# Mutating a minibinder against a DUF1330 protein

The target is a DUF1330 domain-containing protein from a Gemmatimonadota bacterium, possibly one domain of the full protein. The site is mostly β-sheet: an exposed edge strand near the C-terminus and the sheet face beside it. A 69-residue minibinder lays its second strand along that edge and its second and third helices over the face. All structures and binding outcomes here are computational predictions, and none has been measured.

Target sequence: MAVYKMIRIRVHDRDRCATYTRAASAALARHGGELLYQNERDAATRILVVRFPDAASSWAHQGDPEVQQALSTARGSFTRDIVALEGGP

Starting binder, the initial running best: MFRVEIEVDGNRVTYESTDDEHPDKRARNFESGAERYAKEVIRALESGDPERLEKGAEQMMDYLFEEFQ

Here is the predicted structure of the unmutated complex.
């Protein structure tokens, strides 16, 4: 069953956030993720929709060591909200 | 970190945030509005209409975020 994630990132520190978003984006390919939609609403806000083929792939992406290290390093530089829907087309 | 889970029409829907202030209010707000917005996103995905998906995703995120302003 596919997992769709709707992600909102609100940026406080652009450089540290960019490092995180690069790591998270690069990890999509490693875990079968597909970017379906992306909108930079303004300089501080980005909304994305991504699709994973299954829940395990989604978890592997979220737990990716490079993603987790970038998230830890970027602590406080952005807020991330994720809504995940399991079982979509 | 904040995390809450509900079920919408047999689909598991979860919300998580790096912002964990007001976790009970966030959970109640998500539960009260998520069914409506998640249904619209699911329908947009089924339709294959990218504009509908974009609008549904943005409305859902606006709902979740705007309720804490």

1. The first mutant is S17Y/R26K. Ser17, on the binder's second strand, hydrogen-bonds to target Asp81, which Arg26 of the first helix only grazes. Carrying these mutations, the binder is probably much weaker than the running best. Lys26 forms a salt bridge with Asp81 but sits near the like-charged target Arg8, while Tyr17 loses the hydrogen bond and hardly reaches the target. Either cost could outweigh the new salt bridge.

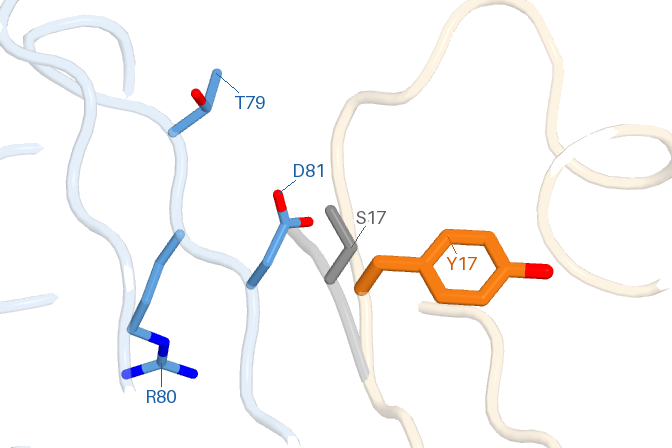
S17Y beside target Thr79, Arg80 and Asp81, with the old side chain gray, the new one orange and target residues blue. Throughout, dashed lines are the polar contacts of just the one model drawn; the text goes by what most predictions agree on, which may be fewer bonds.

2. In Y15F/L45K, strand residue Tyr15 starts out hydrogen-bonded to target Asp81 and packed against it and Val83, while Leu45 in the second helix rests on target Tyr4 and Pro89. With these changes, predicted affinity rises, and the mutant becomes the running best. Phe15 still touches Asp81, without the hydrogen bond, and Lys45 lies against target Tyr4 and Leu85. Lysine's long aliphatic stem may let it pack while its charge stays solvated, but either mutation could be responsible.

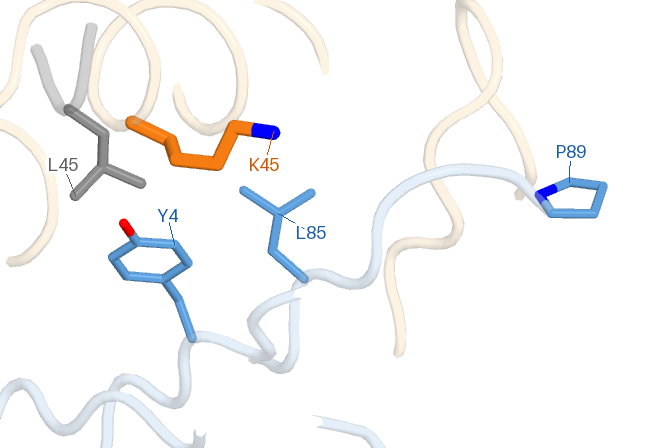
L45K with target Tyr4, Leu85 and Pro89.

3. E16D/E58Q alters two glutamates. Strand residue Glu16 hydrogen-bonds to target Gln62, forms a salt bridge with Arg80, and both pairs with and packs against Ile82. Glu58, in the third helix, bridges target Arg8 and Arg41 and touches Ile47. Predicted binding worsens sharply. The binder shifts, Asp16 retains only the backbone pairing, and Gln58 merely brushes Arg41. The likely trouble is that one acid is now too short to reach its partners and the other has lost its charge.

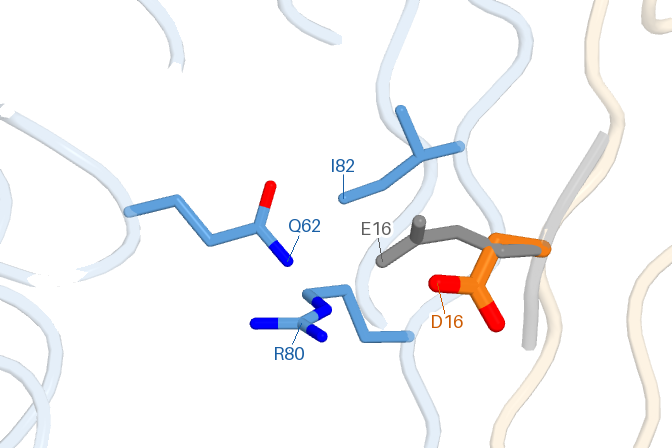
E16D with target Gln62, Arg80 and Ile82.

4. Both mutations in E54L/F65H fall in the third helix, where Glu54 lies against target Tyr37 and Ile47, and Phe65 against target Asp81. This mutant is probably a weaker binder than the running best. Locally it looks fine: Leu54 adds target Val49, and His65 hydrogen-bonds to Asp81. However, binder Glu16 loses its salt bridge to target Arg80 and its packing on Ile82, so the local gains may come at the strand's expense.

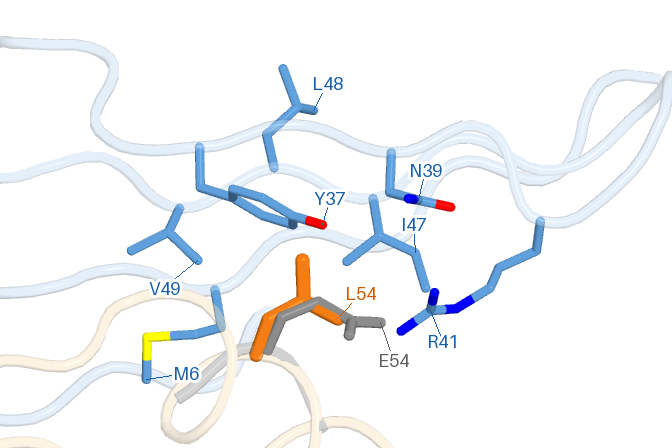
E54L among target Met6, Tyr37, Asn39, Arg41, Ile47 and Val49.

5. S17P/M61I replaces the serine bonded to target Asp81 and a third-helix methionine that reaches target Arg8, Asp81, Ile82 and Val83. Modelled affinity falls steeply, and the binder cannot be placed with confidence. There are no reliable new contacts to read, but both mutations are suspect. Proline lacks an amide hydrogen and tends to disrupt strands, while β-branched isoleucine lacks methionine's flexible reach.

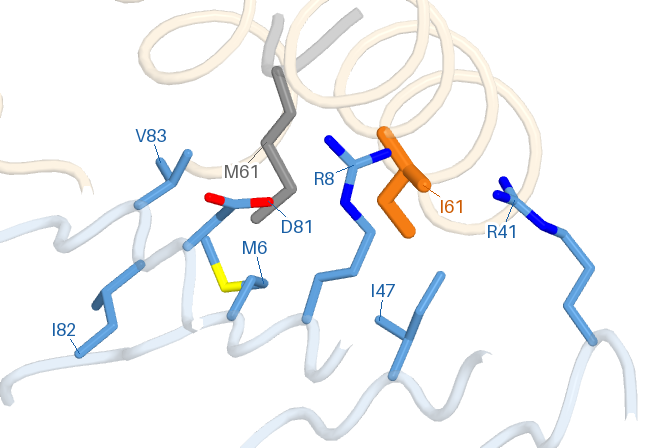
M61I overlaid on the earlier design's pose, with target Met6, Arg8, Asp81, Ile82 and Val83.

6. P50L/M61A changes the same methionine along with Pro50, which sits at the start of the third helix against target Leu36 and Tyr37. Here the predicted binding is far worse. The binder moves, leaving Leu50 just brushing target Arg51 and Ala61 just brushing target Ile47. Alanine presumably cannot fill the space methionine occupied, and losing the proline may unseat the helix's beginning too.

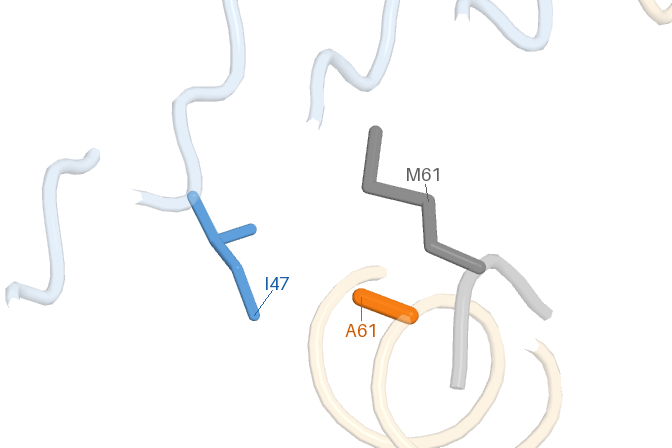
M61A near target Ile47, with the old binder overlaid on the new pose.

7. V13A/F15D acts on the pairing strand, where Val13 lightly touches target Val83, Ala84 and Leu85, and Phe15 rests on target Asp81. Carrying this pair, the binder is probably far weaker than the running best, and no dependable pose emerges. Asp15 would put a negative charge beside Asp81. Both replacements are also poorer strand formers with less nonpolar surface, so the binder's own fold may suffer.

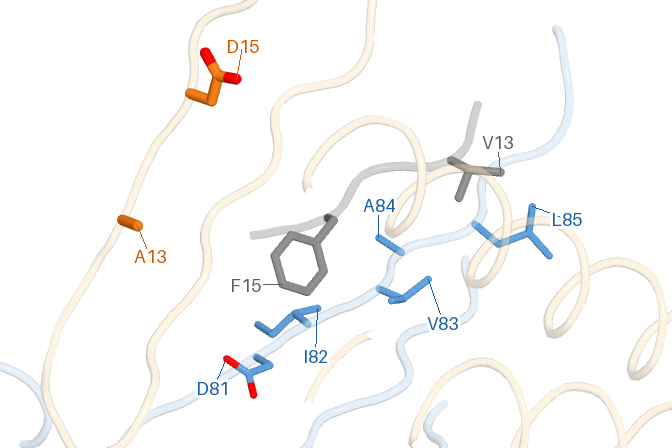
V13A/F15D overlaid on the earlier design's pose, with target Asp81 through Leu85.

8. S17Q/L53F enlarges the serine at target Asp81 and a third-helix leucine seated on target Tyr4, Met6 and Val49. Computed affinity drops a long way. Yet Gln17 keeps the hydrogen bond, and Phe53 keeps leucine's partners while adding target Leu85. Elsewhere, binder Glu16 loses its Arg80 salt bridge and Ile82 packing, and binder Glu58 leaves target Ile47. The extra bulk may disturb how strand and helix sit together on the target.

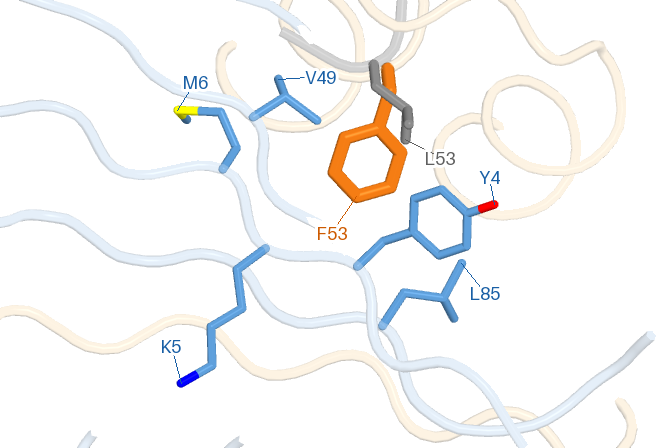
L53F with target Tyr4, Met6, Val49 and Leu85.

9. In G10L/I42F, loop residue Gly10 begins with a backbone hydrogen bond to target Gly88, and Ile42 of the second helix skims target Leu85. Binding is predicted to worsen greatly. Phe42 does pack against Leu85, but binder Asn11 and Lys45 lose that contact, and Leu10 has no lasting hold on the target. The turn may need a backbone conformation that glycine adopts more easily than leucine.

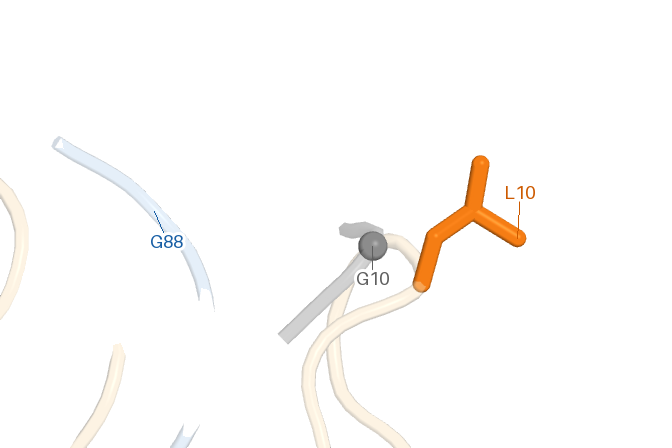
G10L near target Gly88.

10. E58D/L64M returns to the third helix. Glu58 bridges target Arg8 and Arg41 and packs against Arg41 and Ile47, while Leu64 makes no consistent target contact. This mutant is probably a stronger binder and becomes the running best, retaining Y15F/L45K. Asp58 preserves all those interactions, Met64 stays off the target, and binder Val13 and Val41 settle against target Leu85. A shorter acid may hold the arginines with less loss of freedom, though an indirect effect of Met64 is also possible.

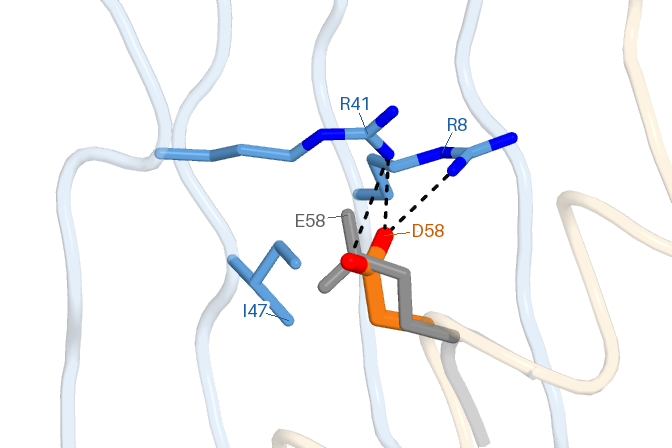
E58D with target Arg8, Arg41 and Ile47.

11. R12K/D19V changes strand residue Arg12, which meets target Glu86 through backbone pairing and a salt bridge, and loop residue Asp19, which grazes target Arg10 and Thr79. Predicted affinity holds steady, and the running best stays. Lys12 preserves both links to Glu86, and Val19 packs against Thr79. Either positive side chain seems able to serve at position 12, and the added loop contact brings no evident net benefit.

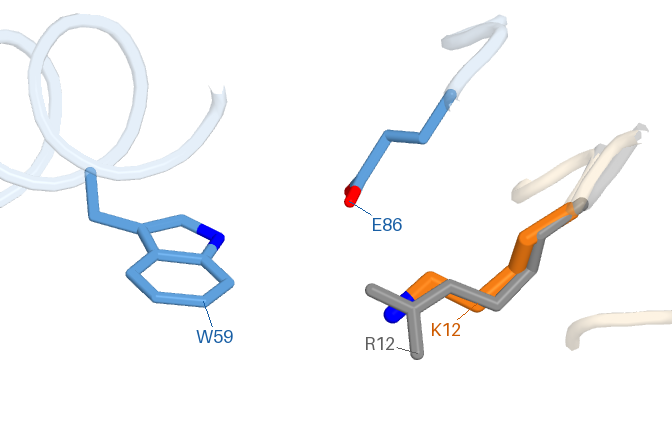
R12K with target Trp59 and Glu86.

12. E54K/G56T alters the third helix at Glu54, now packed against target Tyr37, Asn39 and Ile47, and at Gly56, which has no regular target partner. Modelled binding is much worse. Lys54 keeps only Tyr37, Thr56 gains no partner, and binder Pro50 comes away from target Leu36 and Tyr37. A positive charge may be unwelcome near the target's arginines, and threonine could crowd the binder's own packing.

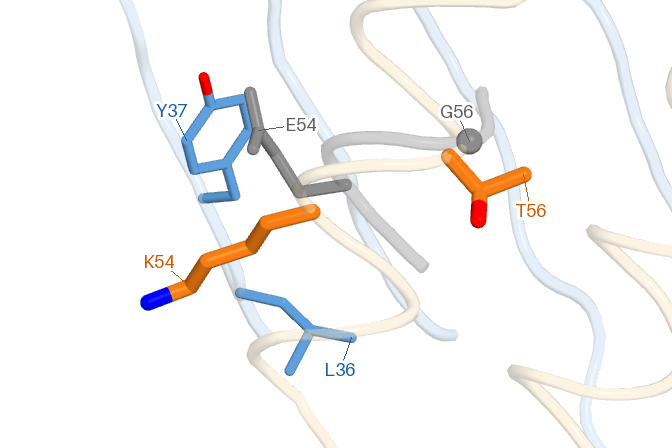
E54K/G56T near target Leu36 and Tyr37, with the old binder overlaid on the new pose.

13. A34V/K45I lies in the second helix. Ala34 has no steady contact with the target, whereas Lys45 packs against target Tyr4 and Leu85 and now hydrogen-bonds to the Gly87 backbone. Carrying these mutations, the binder is probably far weaker than the running best. Val34 remains off the target, Ile45 keeps only Tyr4, and the pose shifts, breaking the bond between binder Gly10 and target Gly88. Lysine's reach and amino group may help secure the target's tail, though Val34 could also disturb the helix.

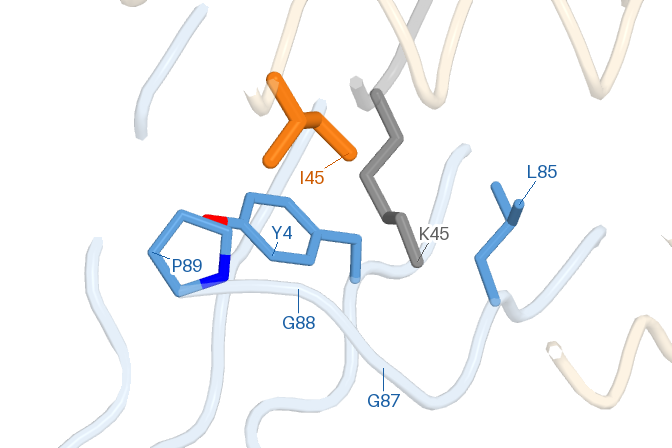
K45I with target Tyr4, Leu85, Gly87, Gly88 and Pro89.

14. R43E/M60W reverses a second-helix charge that makes no lasting target contact and enlarges third-helix Met60, which rests on target Val83. Expected affinity falls. Glu43 likewise has no partner, and Trp60 still meets Val83, but binder Ala57 loses its contact there. The indole may prop the helix away slightly, although so small a change in contacts explains little.

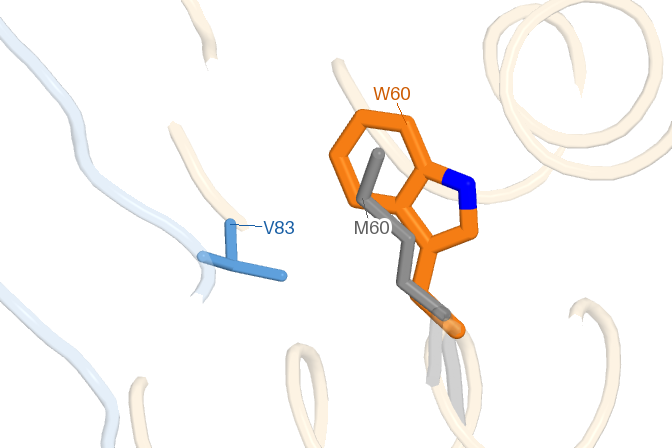
M60W with target Val83.

15. F15Y/A57V restores the original tyrosine where Phe15 now only skims target Asp81, Ile82 and Val83, and enlarges third-helix Ala57, which sits on target Met6 and Val83. Predicted binding worsens greatly. Tyr15 regains its Asp81 hydrogen bond, Val57 exchanges Val83 for target Val49, and binder Lys45 loses target Leu85 and Gly87. Valine may be too bulky for this close approach, but the returning tyrosine could share the cost.

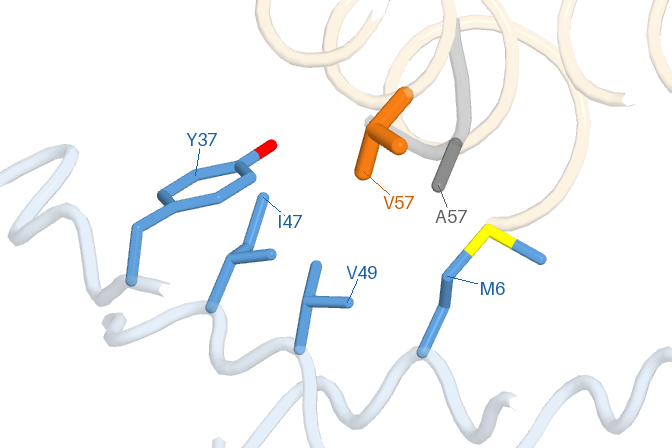
A57V with target Met6, Tyr37, Ile47 and Val49, the old binder overlaid on the new pose.

16. T14I/E54K changes strand residue Thr14, backbone-paired with target Ala84, and again Glu54, which lies against target Tyr37, Asn39 and Ile47. This mutant is probably much weaker than the running best. Ile14 keeps the pairing and adds packing on target Glu86, but Lys54 again retains only Tyr37, and binder Glu16 loses its salt bridge to target Arg80. Two poor predictions with different partner mutations cast suspicion on Lys54, though it is never tested alone.

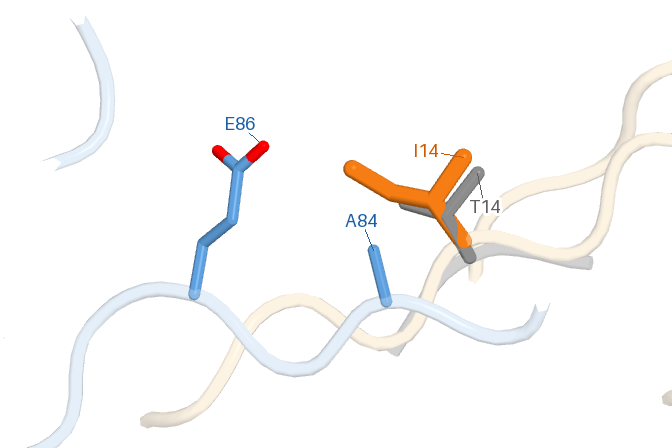
T14I with target Ala84 and Glu86.

The best design overall is mutant 10, carrying Y15F/L45K/E58D/L64M. It has a confidently modelled interface and is predicted to bind far better than the starting binder.

Final sequence: MFRVEIEVDGNRVTFESTDDEHPDKRARNFESGAERYAKEVIRAKESGDPERLEKGADQMMDYMFEEFQ

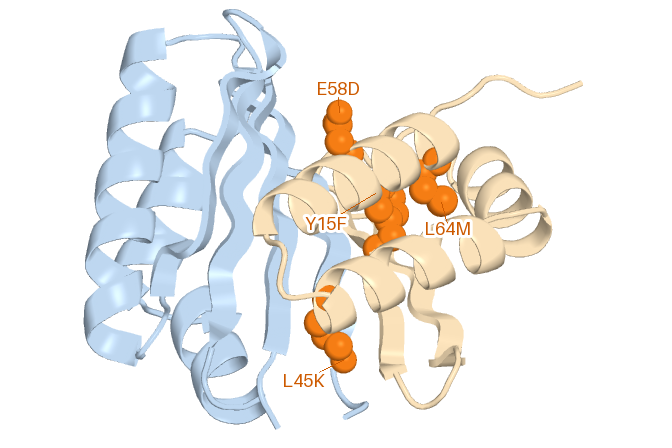
The final complex, with the target pale blue, the binder pale orange and side chains that differ from the start as orange spheres.

Because mutations come in pairs, preferences at single positions remain inferences. The predictions favor a binder whose residues 10, 12, 14, 16 and 18 pair through the backbone with target Gly88, Glu86, Ala84, Ile82 and Arg80. Along this edge they favor glycine at 10, arginine or lysine at 12 for target Glu86, phenylalanine at 15, a full-length glutamate at 16 for target Gln62 and Arg80, and a small serine at 17 for target Asp81.

Over the sheet face, they favor closely fitted nonpolar residues, binder Pro50, Leu53, Ala57, Met60 and Met61, covering target Tyr4, Met6, Leu36, Tyr37, Val49 and Val83. Binder Asp58 and Asp62 answer target Arg8 and Arg41, Glu54 lies against target Tyr37, and Lys45 reaches the target's tail. The changes to avoid appear to be extra bulk at 17, 53, 57 or 60, a shorter side chain at 16 or 61, an acid at 15, lysine at 54 and loss of the charge at 58. In these models, a new local contact seldom pays when established ones are lost elsewhere.